The starting design was a 70-residue helical minibinder that laid its second helix across the target, an uncharacterized 17.1 kDa protein from the Gp30-rIII intergenic region of Enterobacteria phage T4.

Starting design: NRQEEYRRKIRKATRELGELIAEFGEASAKGLTQEETLSYVFIIAGYISLIRFLVVALQEQIEAEEAAAA

Target: MSELEIRSNFRWPSCALSNFAQWPFVMDGIQFGGLEGFLQGCKVKNVEQQRRIFGLSGLAAQQAGRSYARAQDRGTLFWLGVPFSRYSPAWKELYTNAYFEAAIQNKGFRDALQASKGKVLKHSIASGLTKDDTILTEAEFIDVLNLLRDSL

A model of the two together, with the target as the first chain:
């Protein structure tokens, strides 16, 4: 079984499966620039700032989210001002929803998922990071991609 | 066949969604914390998104099979 390493700067379909990929989507009436904007915005308590970051993608989203990570408890995430634990089942349900919505609304993402079939998905850059280190571990990321891919 | 698999998954997810909505209604009447409420809302939204995803996949499968038959 061959491997597919997912990185934003690798050849298609790898780059298209990265959180940096620009797959915009609407969820709960909110416009997201992509999955990176969703992830980084969930760190943000202030609703207006959160919505702004949700609208970003790729490096811009990552850079915006970096400053909030330093200012906030790493174990607490926010949804429209409502705090919840990064460790809770609520987080898994929310980010799974975001990945499904990105796939529903973007044929390019679905095409990349289809093209990845038969390969073992890897994201080694995040290897070794725990739930205390990041809001989405390699295991969490790969598991949700496999769920999407297996549902196609 | 692949269409039947999608339809089966849609029926299963729809039934589970109905059961979850009923469960949420009962739990809400007895009182839920803010986090518990949020968790139910996310799970319910998740079933809706899964069903919508499967409908998109089914529609693409139908179109592909119709194109192959033409």
């Amino acid at each position: 079984m061959s491997e597919l390493e997912i990185r934003s700067n690798f050849r298609w379909p790898s780059c298209a499966l990265s959180n940096f990929a620009q797959w915009p989507f609407v969820m709960d009436g909110i416009q997201f620039g992509g999955l990176e904007g969703f992830l980084q915005g969930c760190k943000v308590k202030n609703v207006e700032q959160q919505r702004r970051i949700f609208g970003l993608s790729g490096l811009a989203a990552q850079q915006a989210g970096r400053s909030y990570a330093r200012a906030q408890d790493r174990g607490t995430l926010f949804w429209l001002g409502v705090p919840f634990s990064r460790y809770s089942p609520a987080w898994k349900e929310l980010y799974t929803n975001a990945y499904f919505e990105a796939a529903i609304q973007n044929k390019g993402f679905r095409d990349a998922l289809q093209a990845s079939k038969g390969k073992v998905l890897k994201h080694s850059i995040a290897s070794g990071l725990t739930k205390d280190d990041t809001i989405l571990t390699e295991a969490e990321f790969i598991d949700v991609l496999n769920l999407l891919r297996d549902s196609l | 066949n692949r269409q039947e698999e999608y339809r089966r998954k849609i029926r299963k997810a729809t039934r589970e969604l109905g059961e979850l909505i009923a469960e949420f209604g009962e739990a809400s009447a007895k009182g839920l914390t803010q986090e518990e409420t949020l968790s139910y809302v996310f799970i319910i939204a998740g079933y809706i998104s899964l069903i919508r995803f499967l409908v998109v996949a089914l529609q693409e499968q139908i179109e592909a099979e119709e194109a192959a038959a033409a």

All structures and effects on binding described here came from computational prediction, with nothing measured at the bench.

Two binder phenylalanines anchored the helix. F42 sat among target W79, A90, E93 and L94, and F53 occupied a largely hydrophobic patch formed by target F100, A103, I104, L148, S151 and L152. Binder R52 and E60 made salt bridges to target E101 and R110, respectively, while the first helix touched the target's C-terminus. Each mutant was built on and compared with the template, meaning the best design up to that point.

V56W ranked far worse than the starting design. The valine, late in the second helix, had rested against target R110, and with tryptophan there the binder could not be placed reliably. The indole was probably too large for the space, though no contacts were available to confirm that.

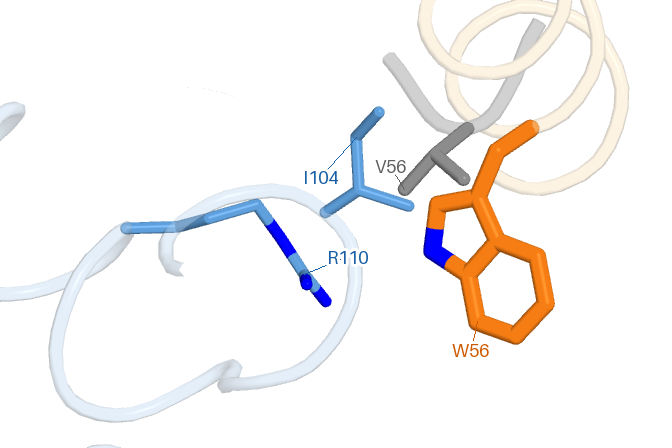
V56W beside target I104 and R110, with the old side chain in gray, the new one in orange and target residues in blue. In every panel, a dashed line is a polar contact in that particular model; the text counts only contacts that most of the models share.

A45K left the ranking essentially unchanged. Midway along the second helix, the alanine had only grazed target N97, whereas lysine reached target D28 and formed a salt bridge. An exposed ion pair may barely repay the cost of shedding water.

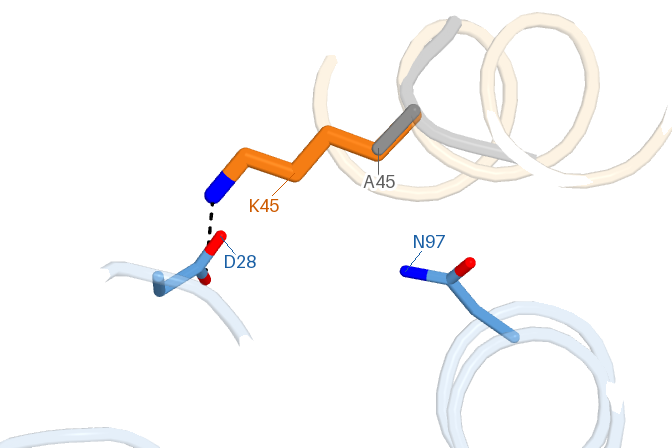
A45K with target D28 and N97.

I43G together with A45K came out ahead in the prediction, and this mutant became the template. Lysine again paired with target D28, while glycine gave up most of the isoleucine's contact with target E93. Elsewhere, binder K9 gained a hydrogen bond to the target's D150 backbone, and binder E35 and F53 met target S88 and R110. Since A45K alone had been neutral, the gain seemed to require I43G, perhaps because removing a greasy side chain beside a carboxylate let the helix settle.

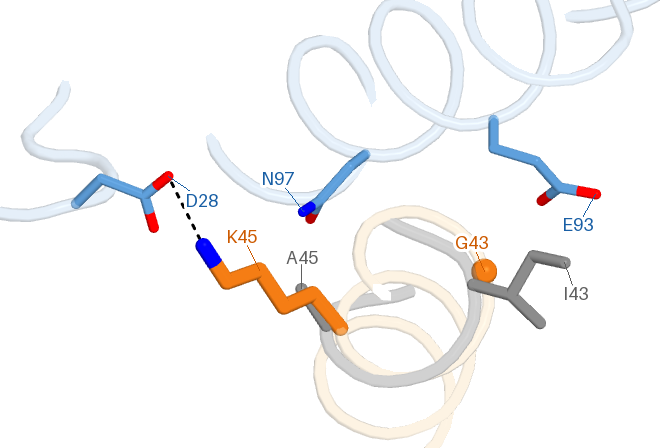
I43G and A45K with target D28, E93 and N97.

A29G ranked level with the new template. Neither residue at this first-helix position engaged the target consistently, and small shifts in the binder's contacts with target N97 and R110 had no net effect.

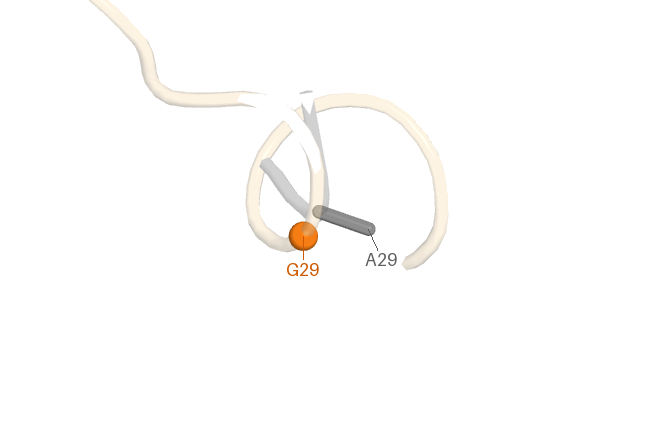
A29G, with no target residue near enough to draw.

With S39T, predicted binding was slightly stronger, and the mutation was kept. Serine had touched target A90; threonine also reached P89 and hydrogen-bonded to the A90 backbone. Its added methyl group plausibly improved the fit at the start of this target helix without sacrificing the hydroxyl.

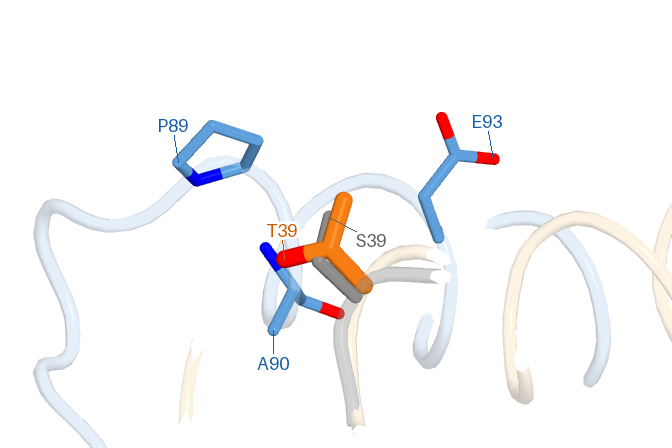
S39T with target P89, A90 and E93.

The double mutant R2M and E35R ranked far lower. Methionine removed a positive charge near target K117 but scarcely reached L152. Binder E35 had lain against target F84 and hydrogen-bonded to S88 and the S85 backbone, all of which arginine traded for a bond to the P83 backbone. Neighbouring binder L38 and T39 lost contacts too. Disruption of that network looked the likelier cause, although the mutations were not tested separately.

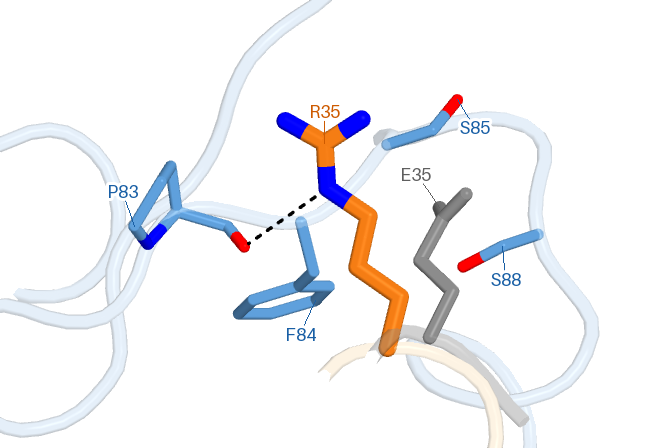
E35R with target P83, F84, S85 and S88.

Y6W with K9F, both in the first helix, came out behind in the prediction. Tryptophan kept the tyrosine's contact with target L152 and added a hydrogen bond to the S151 backbone. Phenylalanine lost the lysine's bond to the target's D150 backbone and found no partner. That loss may have mattered, but so may the tryptophan's bulk.

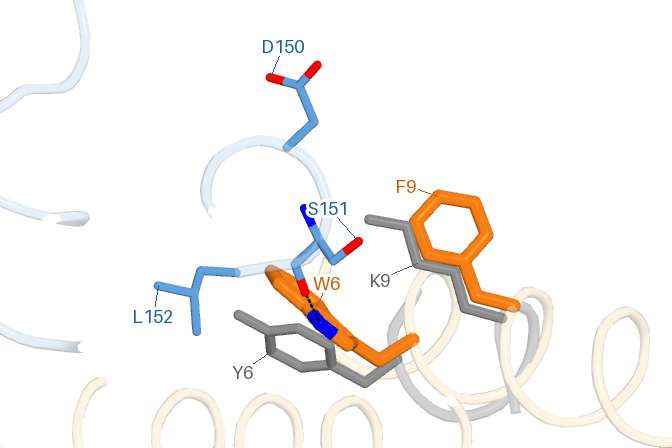
Y6W and K9F with target D150, S151 and L152.

Combining L54F and V56D made no real difference to the ranking. Leucine had just brushed target S151, and phenylalanine leaned on L152, while aspartate abandoned the valine's contact with target R110 without forming a salt bridge. A gain and a loss may have cancelled, or both may have been small.

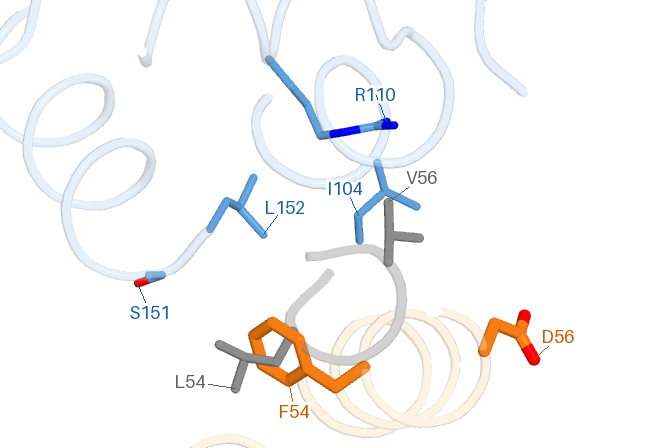
L54F and V56D with target I104, R110, S151 and L152.

Predicted binding was weaker with Q34E. Early in the second helix, glutamine had touched target V82 and hydrogen-bonded to the P83 backbone. Glutamate kept only the V82 contact, and binder T39 lost its bond to target A90. Because the two side chains are nearly identical in shape, the likely problem was a negative charge beside the strand's backbone carbonyls.

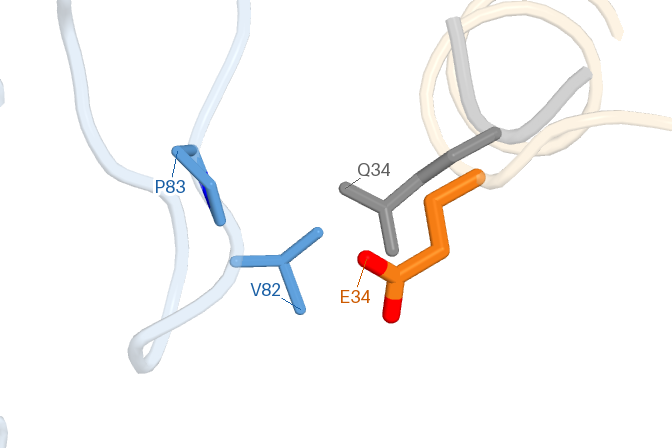
Q34E with target V82 and P83.

F53W ranked far worse. Tryptophan retained most of the phenylalanine's neighbours, including target F100, A103 and I104, and even hydrogen-bonded to S151, while contacts shifted around target N97 and D28. These changes hardly explained so large a drop; possibly the bigger ring strained a site already filled by phenylalanine.

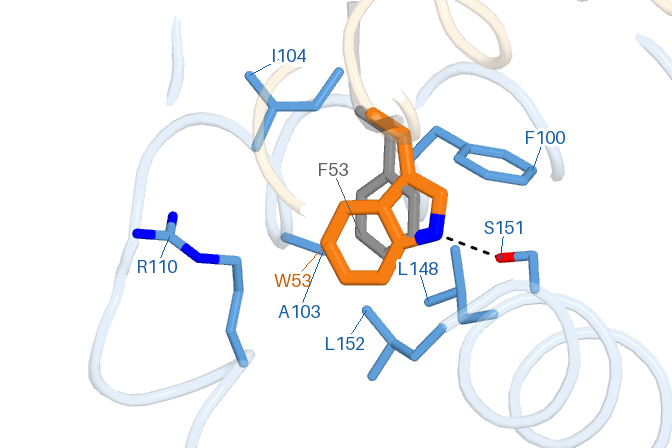
F53W among target F100, A103, I104, R110, L148, S151 and L152.

Y6Q neither raised nor lowered the ranking appreciably. Glutamine exchanged the ring's contact with target L152 for a hydrogen bond to the S151 backbone. Binder F53, L54 and A57 picked up contacts near the target's C-terminus, which may have compensated.

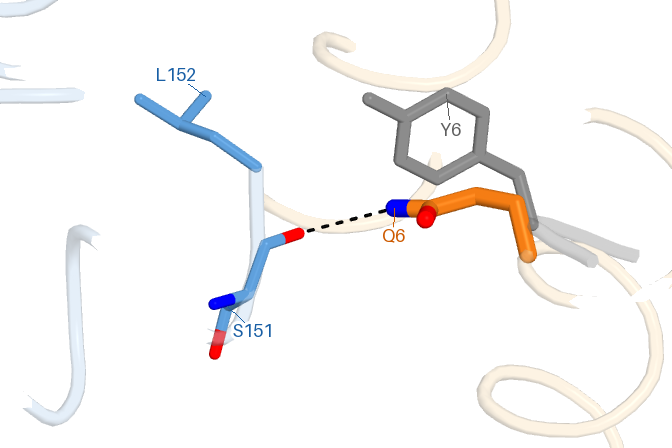
Y6Q with target S151 and L152.

Y6H also came out about even. Histidine lay against target L152 as tyrosine had, suggesting again that tyrosine was not specifically needed. Binder E35 and T39 lost their hydrogen bonds to the target backbone, and F42, F53 and L54 gained contacts.

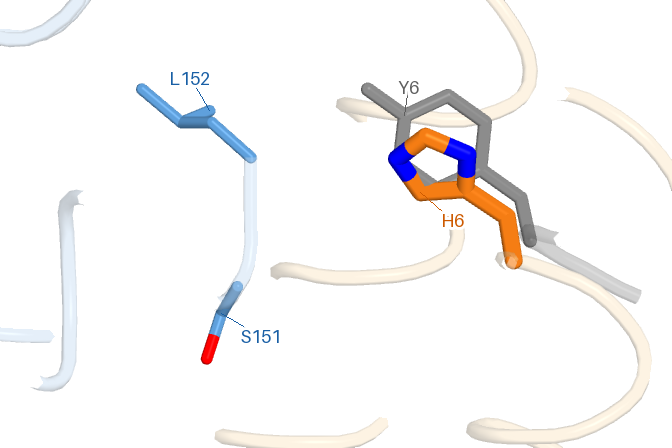
Y6H with target S151 and L152.

After G18A, predicted binding was much the same. Alanine generally favors a helix more than glycine does, but this first-helix position made no lasting contact with the target in either form.

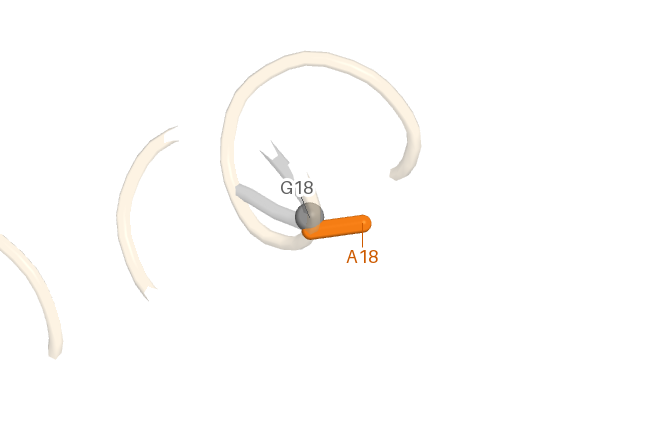
G18A, with no target residue within drawing range.

S49K ranked higher and was carried into the template. At the centre of the interface, serine had hydrogen-bonded to target N97 and E101. Lysine kept the N97 bond, made a salt bridge with E101 and extended along target M27 and F100, while binder F53 and L54 gained contacts with target L148 and S151. Lysine probably suited this mixed surface because its methylenes could cover hydrophobic residues while its amine met the acid.

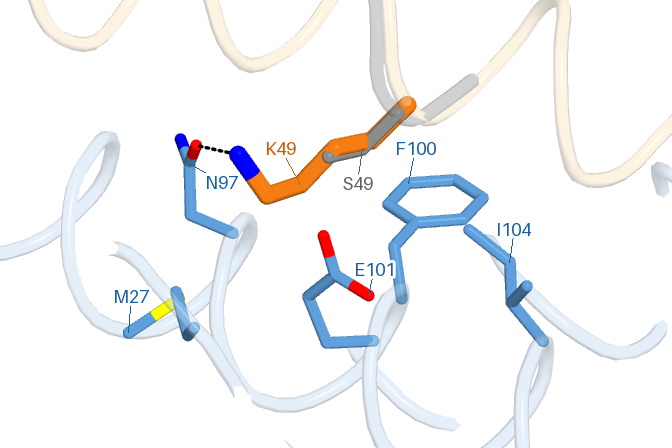
S49K with target M27, N97, F100, E101 and I104.

Against that template, K45Y ranked about the same. The salt bridge to target D28 disappeared and tyrosine only skimmed N97, supporting the earlier impression that this ion pair contributed little.

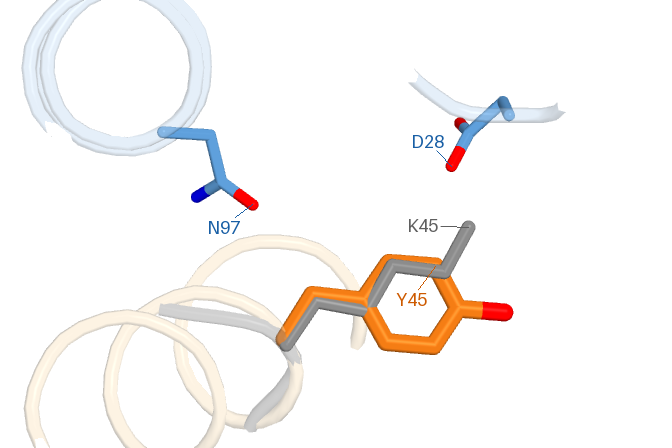
K45Y with target D28 and N97.

E60Q had no clear effect on predicted binding. Toward the end of the second helix, the salt bridge with target R110 became a hydrogen bond, so a neutral polar partner apparently served the arginine equally well.

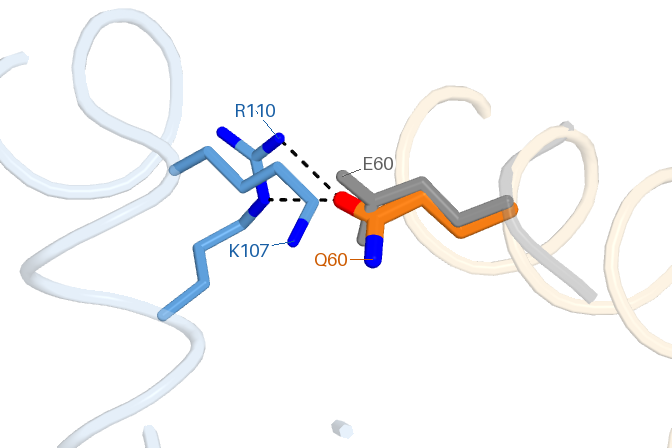
E60Q with target K107 and R110.

The Q34Y mutant ranked alongside the template. Tyrosine held the contact with target V82 and lost the hydrogen bond to the P83 backbone. Since that loss was tolerated here, charge remained the better explanation for Q34E.

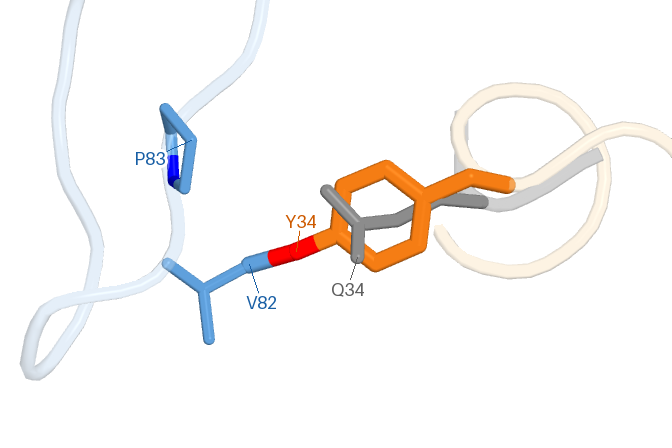
Q34Y with target V82 and P83.

The best design overall carried S39T, I43G, A45K and S49K. It ranked far better than the start, and its interface was predicted with confidence.

Final design: NRQEEYRRKIRKATRELGELIAEFGEASAKGLTQEETLTYVFGIKGYIKLIRFLVVALQEQIEAEEAAAA

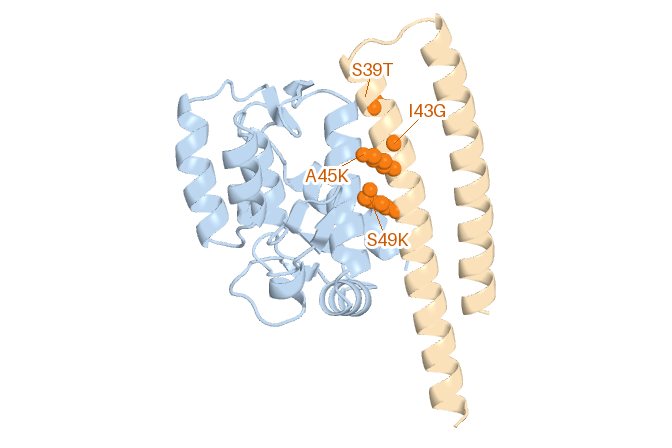
The whole final complex, with the target in pale blue, the binder in pale orange and side chains that differ from the start as orange spheres.

For this target, the predictions favored a helix anchored by binder F42 near target W79 and L94, and by binder F53 near target F100 and I104, although F42 was never varied. Between them they preferred lysine at position 49, long enough to cover target M27 and F100 while pairing with E101. Threonine at binder position 39 helped slightly, and glycine at 43 was favored over isoleucine in the presence of K45. Binder positions 6, 45 and 60 accepted some substitution, and the salt bridges to target D28 and R110 each looked dispensable. The changes to avoid were tryptophan at binder position 53 or 56 and a negative charge at 34. On the less certain evidence of double mutants, the predictions also favored keeping binder E35 and K9 as polar partners for the target's backbone.